# Side-chain replacements in a minibinder against an Mth938-like protein

The target is an Mth938-like domain-containing protein from Betaproteobacteria.

Target sequence: MKLQPDKSNAPTINAYDRAWIEVNGVRHEQSLFVSSLPDVPPAAWATGHFEALSASDFSPWAQSGAELILFGSGHKLRFAKPQWLQDLITRGVGVETMDTAAACRTYNILASEGRKVVALLLIES

Starting binder sequence: HRHRERSDERVEELIELIRDALEILRRMPPGEAFFVARILGQAFMEEIEAGDFSDEDRERLIERLRELRAYRLAVFRQQKQ

Computed backbone of the complex, before any changes:
């Protein structure tokens, strides 16, 4: 599925599938984060499946300056566990859980509007 | 044969609580509403995951949570902060 380019300098998610996500023309086949924060380029995130996640996958974002974290839980909606989110909750950073496709679409919208958001995107094939 | 059980009463109770929360949030200033809605959304999500609900009832509850999420995102987008 292809998405419209936005107006900001933030990375844009151009297309996605169950096995990959394309960001600024680059295809990623492993779980990654995509961020509209300055000087935070897309990069590998997590080890690839939901059950392996832990607080250490989320806590780095608590002091990032993000206004909102979008957690793309893979091909189906699965809620992040509360113990994973403790540092984010303490810092008042919200987390919205959705499937990865929805997270890609929501990220593009919010980033195009100039919001500081980080999408944490599980790719599970 | 289906019986009325404690779980059925809990599902209806949660649906009503989510509806009440949305009504309260709509009456609040948007900044407060966004913050409170995040806390409530997390609490409801934890309750749904921990509860002993049928697949059908879980889906009903998740649909109500999607409404709460849509409200939070709408408020977040309007804050322009």
């Amino acid at each position: 599925m292809k998405l419209q380019p936005d107006k900001s300098n933030a990375p844009t998610i151009n297309a996605y599938d169950r096995a990959w996500i394309e960001v600024n023309g680059v295809r990623h086949e492993q779980s990654l984060f995509v961020s509209s924060l300055p000087d935070v380029p897309p990069a590998a995130w997590a080890t690839g499946h939901f059950e392996a996640l832990s607080a250490s996958d989320f806590s780095p974002w608590a002091q990032s300056g993000a206004e909102l974290i979008l957690f793309g839980s893979g091909h189906k909606l699965r809620f992040a566990k509360p113990q994973w989110l403790q540092d984010l909750i303490t810092r008042g950073v919200g987390v919205e859980t959705m499937d990865t496709a929805a997270a890609c679409r929501t990220y593009n919208i919010l980033a195009s509007e100039g919001r500081k958001v980080v999408a944490l995107l599980l790719i599970e094939s | 044969h289906r019986h009325r059980e404690r779980s059925d009463e809990r599902v209806e109770e949660l649906i009503e609580l989510i509806r009440d929360a949305l009504e309260i949030l709509r009456r609040m200033p948007p900044g407060e509403a966004f913050f409170v809605a995040r806390i409530l959304g997390q609490a409801f999500m934890e309750e749904i995951e921990a509860g002993d609900f049928s697949d059908e009832d879980r889906e009903r509850l998740i649909e109500r949570l999607r409404e709460l999420r849509a409200y939070r995102l709408a408020v977040f987008r309007q804050q322009k902060q």

All structures and binding changes described here are computational predictions, not laboratory measurements.

## 1. Mutant E46F

E46F in the binder produces predicted binding equivalent to that of the starting design, which remains the incumbent. Glu46, in helix 2, rests against target Pro82, whereas phenylalanine finds no lasting partner. That contact appears dispensable.

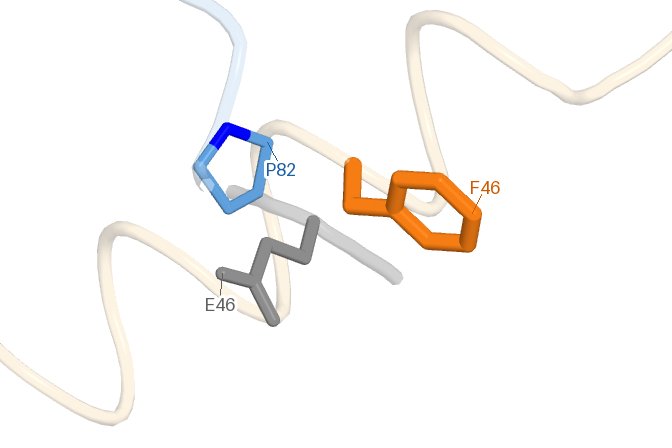
E46F beside target Pro82, with the old side chain gray, the new one orange and target residues blue. In every panel, a dashed line is a polar contact in that particular model; the description keeps to bonds found in a majority of the models.

## 2. Mutant R77A

According to the prediction, R77A makes the binder far worse at holding the target. Arg77, in helix 3, lies against target Ile109 and Leu110 and forms a salt bridge with Glu113. Alanine offers neither reach nor charge, which probably explains why no reliable binding arrangement emerges.

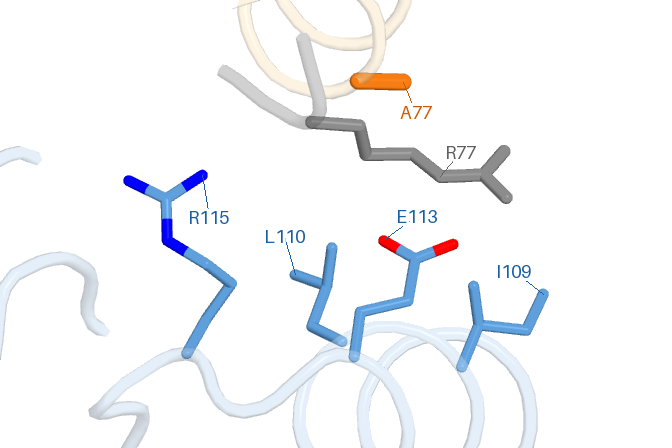
R77A overlaid on the earlier pose, with target Ile109, Leu110, Glu113 and Arg115.

## 3. Mutant R72Q/Q81L

For the binder carrying R72Q and Q81L, the modelled association is strongly disfavored relative to the incumbent, and its placement is uncertain. Arg72, in helix 3, pairs with target Glu96, while the terminal Gln81 only grazes target Glu67 and Arg115. Losing the salt bridge is a plausible cause, but neither replacement is tested alone.

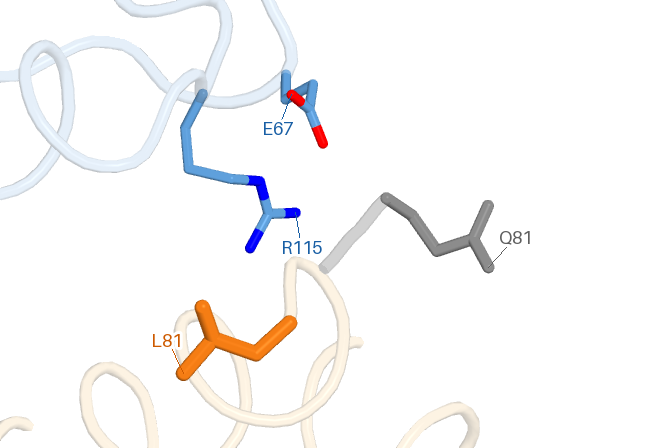
Q81L overlaid on the earlier pose, with target Glu67 and Arg115.

## 4. Mutant R38A/M45P/L73Y

Computation places R38A, M45P and L73Y together far below the incumbent, with no dependable pose. In helix 2, Arg38 hydrogen-bonds to the target Gly92 backbone and Met45 contacts target Phe79. In helix 3, Leu73 meets target Thr106. Proline could disrupt its helix and tyrosine could crowd the interface, though the effects cannot be separated.

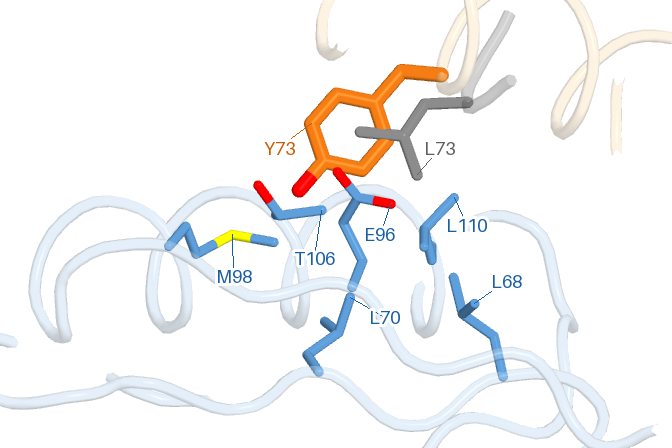
L73Y with target Leu68, Leu70, Glu96, Met98, Thr106 and Leu110.

## 5. Mutant R77K

With R77K, predicted binding weakens sharply and the complex is poorly defined. Lysine keeps the positive charge, so charge alone seems insufficient here. Arginine's longer reach and broad guanidinium group may be needed to span target Ile109 and Leu110 while engaging Glu113.

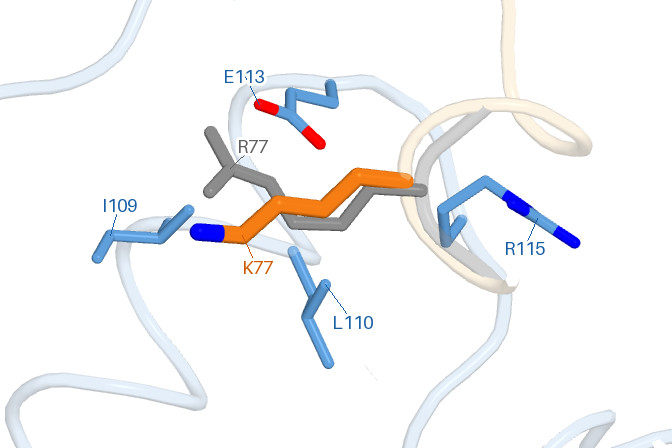
R77K overlaid on the earlier pose, with target Ile109, Leu110, Glu113 and Arg115.

## 6. Mutant D20E

D20E produces computed binding equivalent to the incumbent's and is not retained. Neither acidic side chain at this helix 1 position makes sustained contact with the target.

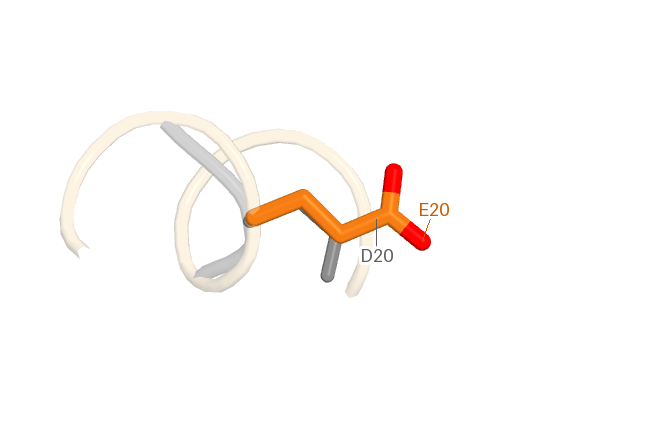
D20E, with the old binder overlaid on the new pose and no target residue close enough to draw.

## 7. Mutant R38E

According to the prediction, R38E makes the binder better at holding the target, and this mutant becomes the incumbent. In helix 2, Arg38's contacts with target Gly92 and Gly94 give way to Glu38 lying against Val95. Binder Phe34 gains target Leu68 and Gly94, and binder Gln42 gains target Phe79. Meanwhile, binder Glu46 and Glu49 lose their contacts, and binder Arg69 loses its hydrogen bond to target Thr97. The shorter side chain may let the helix settle differently.

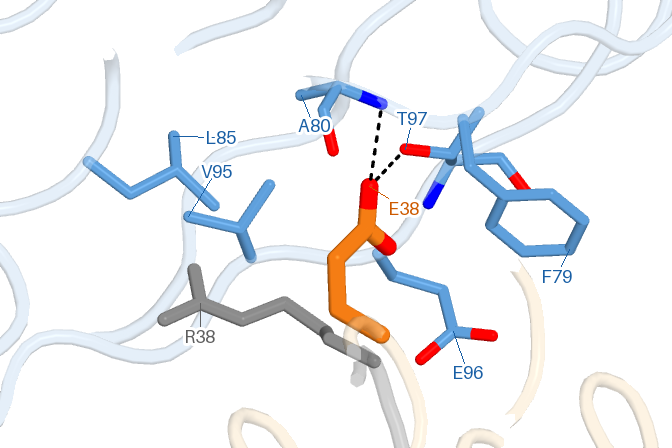
R38E, with the old binder overlaid on the new pose, near target Phe79, Ala80, Leu85, Val95, Glu96 and Thr97.

## 8. Mutant G31L/I62E/L68A

For the binder carrying G31L, I62E and L68A, the predicted association is favored over the incumbent, and all three are carried forward. Leu31, in helix 2, reaches target Gly92, where glycine had no stable contact. In helix 3, Glu62 gives up isoleucine's marginal contact with target Leu77, and position 68 stays off the interface. Binder Phe76 loses target Val117. The added leucine packing may help, but its contribution is not isolated.

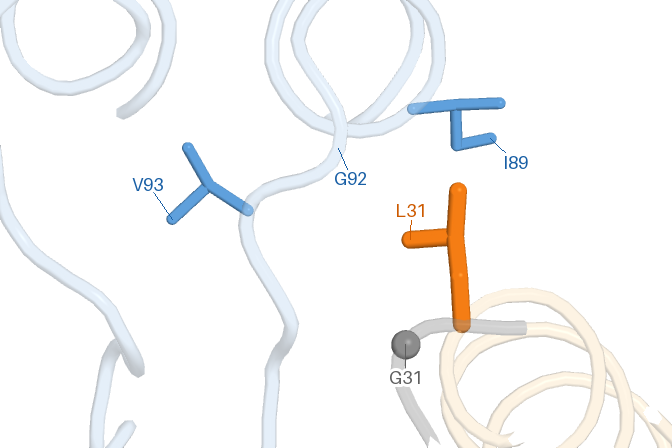
G31L with target Ile89, Gly92 and Val93.

## 9. Mutant G41Y

The model places G41Y far below the incumbent. Gly41, in helix 2, only brushes target Phe79, while tyrosine packs against it. However, binder Leu31 loses target Gly92, and binder Glu38 loses a hydrogen bond to the target Ala80 backbone. The ring probably wedges the helix away from a close fit.

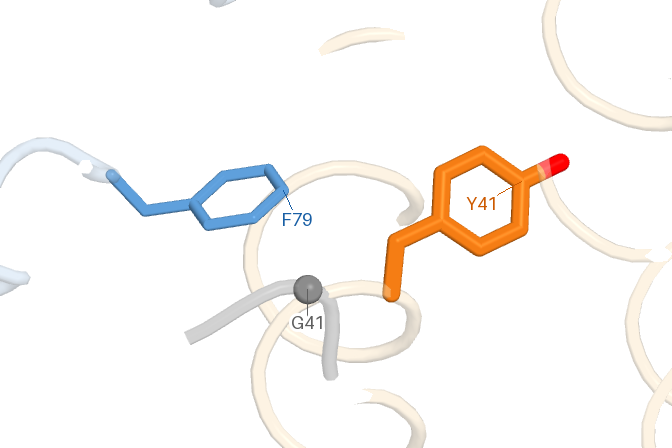
G41Y with target Phe79.

## 10. Mutant F34Q

With F34Q, predicted binding improves, giving a new incumbent. Phe34, in helix 2, lies on target Leu68 and Gly94, whereas glutamine only skims these residues, Val95 and Glu96. Binder Leu31, Leu65 and Gln81 gain contacts with target Val93, Phe79 and Arg115, respectively, although binder Glu38 loses Phe79. A slimmer, polar side chain may suit this strand and let other residues seat more closely.

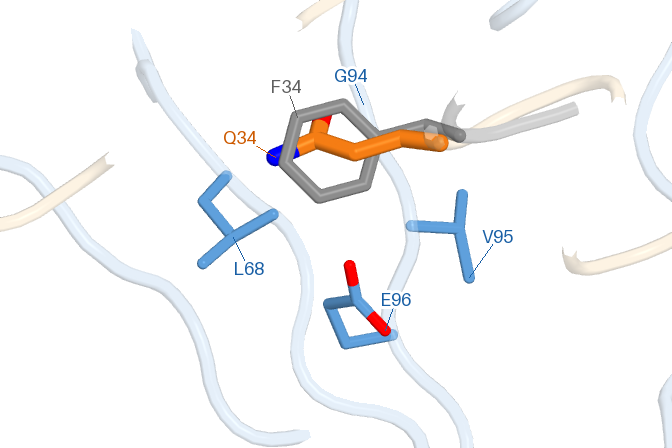
F34Q with target Leu68, Gly94, Val95 and Glu96.

## 11. Mutant F35Y/K80P

F35Y with K80P produces tighter predicted binding than the incumbent, and both are kept. In helix 2, Phe35 covers target Leu88, Ile89 and Gly92 through Gly94. Tyrosine still packs against Ile89 and Val93 and adds hydrogen bonds to the Leu88 and Val93 backbones. Binder Gln34 gains a hydrogen bond to the target Val95 backbone, while binder Leu31 loses Val93. Position 80, in the tail, grazes target Arg115 either way. The new hydroxyl is a likely contributor, though proline may share the credit.

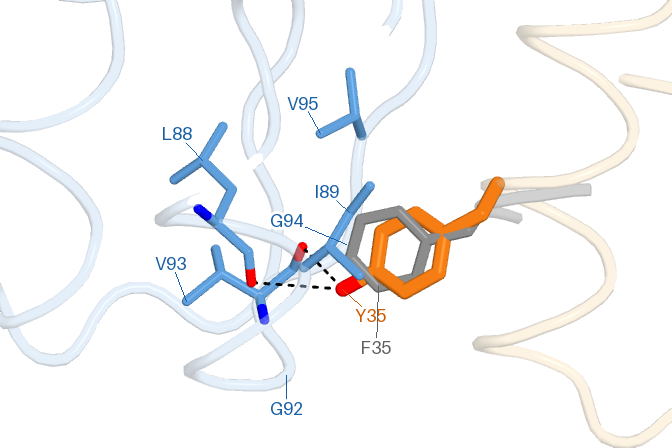
F35Y with target Leu88, Ile89, Gly92, Val93, Gly94 and Val95.

## 12. Mutant Y35E/Q79I/Q81N

According to the prediction, Y35E, Q79I and Q81N make the binder far worse at holding the target, leaving no credible pose. Glutamate removes the Tyr35 ring and puts a charge beside nonpolar target residues. In the tail, Gln79 only skims target Arg115, but Gln81 contacts it and hydrogen-bonds to the Glu113 backbone, which the shorter asparagine may not reach. Any of these replacements could contribute.

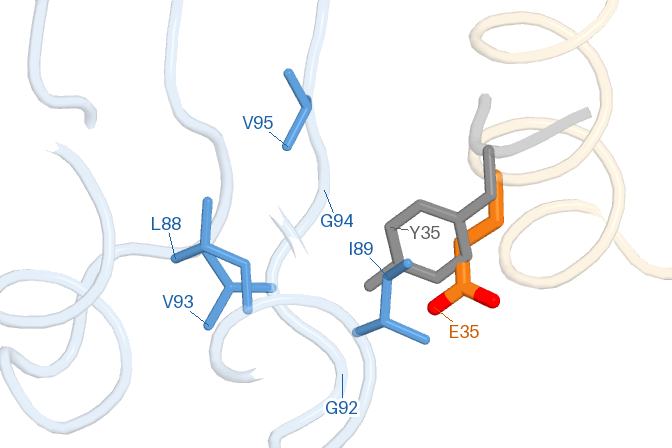
Y35E overlaid on the earlier pose, with target Leu88, Ile89, Gly92, Val93, Gly94 and Val95.

## 13. Mutant E59R

For the binder carrying E59R, the computed association is disfavored relative to the incumbent. Neither side chain at this helix 3 position engages the target. Binder Gln81 loses its hydrogen bond to target Glu113, but the contacts do not explain how the charge reversal acts.

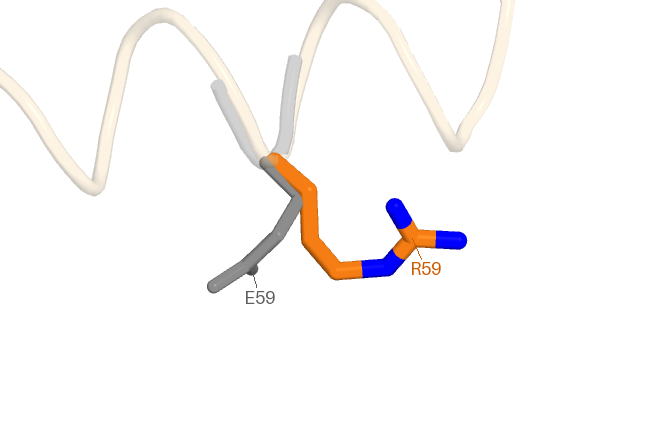
E59R, with no target residue close enough to draw.

## 14. Mutant Y35F/F76D

Modelling places Y35F with F76D far below the incumbent, without a well-defined complex. Phe76, in helix 3, nestles among target Glu67, Leu68, Leu110 and Arg115, and aspartate would bring a charge against the two leucines. Y35F removes the hydrogen-bonding hydroxyl. Earlier incumbents tolerate Phe35, so suspicion falls mainly on Asp76, though it is not tested alone.

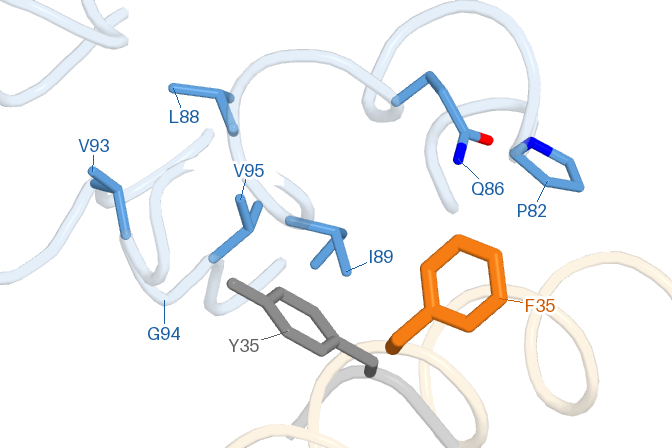
Y35F with target Pro82, Gln86, Leu88, Ile89, Val93, Gly94 and Val95.

## 15. Mutant Q42Y

With Q42Y, predicted binding improves, and the mutant becomes the incumbent. Gln42, in helix 2, contacts only target Phe79, while tyrosine also covers Lys81 and Pro82. Binder Tyr35 gains target Gly92, and binder Glu38 gains target Glu96 and Thr97. Unlike the neighboring position 41, this site appears to have room for a ring.

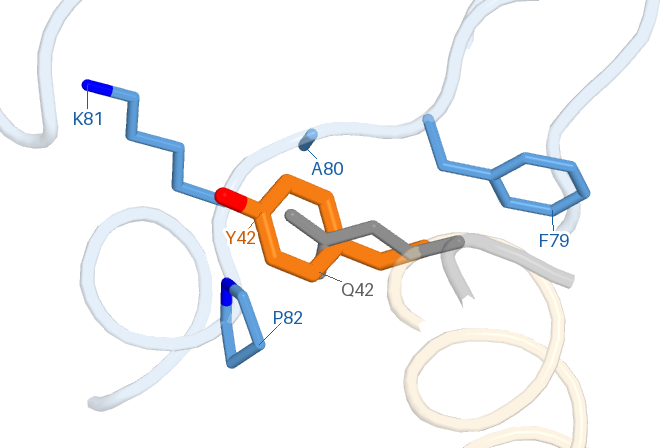
Q42Y with target Phe79, Ala80, Lys81 and Pro82.

## 16. Mutant F76L

F76L produces much looser predicted binding than the incumbent. Leucine keeps the backbone hydrogen bond to target Arg115 and the contact with Leu68, but loses packing against Glu67, Leu110 and Arg115. Binder Arg69 trades target Met98 for Phe79 and a salt bridge with Glu96, while binder Gln34 and Glu62 also lose contacts. Hydrophobicity alone seems insufficient without the broad aromatic ring.

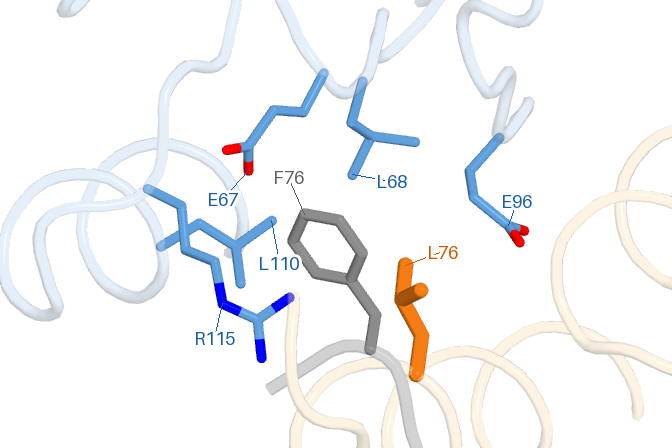
F76L with target Glu67, Leu68, Glu96, Leu110 and Arg115.

## Final design and target preferences

The best design carries G31L, F34Q, F35Y, R38E, Q42Y, I62E, L68A and K80P. It is predicted to bind far better than the starting design, with a confidently modelled interface.

Final binder sequence: HRHRERSDERVEELIELIRDALEILRRMPPLEAQYVAEILGYAFMEEIEAGDFSDEDRERLEERLREARAYRLAVFRQQPQ

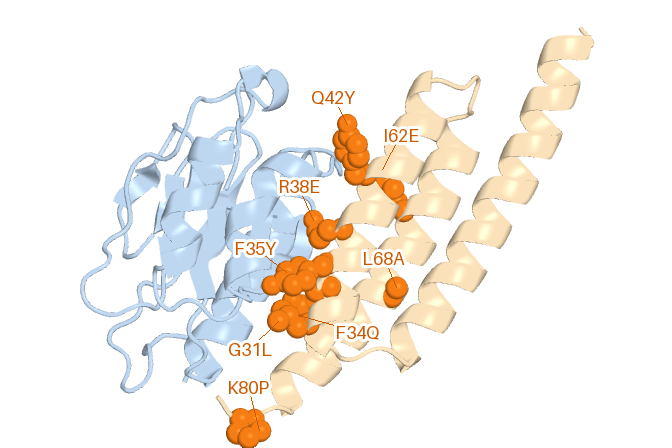
The final complex, with the target pale blue, the binder pale orange and side chains that differ from the start shown as orange spheres.

On binder helix 3, the predictions favor keeping Phe76 against target Leu68 and Leu110, and Arg77 across target Ile109 and Leu110 to Glu113. Arg72 pairs with target Glu96 and Arg69 bonds to the Thr97 backbone, although neither is tested individually.

On helix 2, they favor polar groups that meet the target's backbone: Gln34 at Val95, Tyr35 at Leu88 and Val93, and Glu38 at Thr97, despite the nearby like charge of Glu96. Binder Tyr42 supplies aromatic packing over target Phe79, Lys81 and Pro82, with binder Met45 and Leu65 also contacting Phe79.

The predictions argue against bulk at binder position 41, leucine at 76, alanine or lysine at 77, and arginine at 59. Acidic residues at 35 or 76 and proline at 45 are also suspect, though they appear only in combined mutants.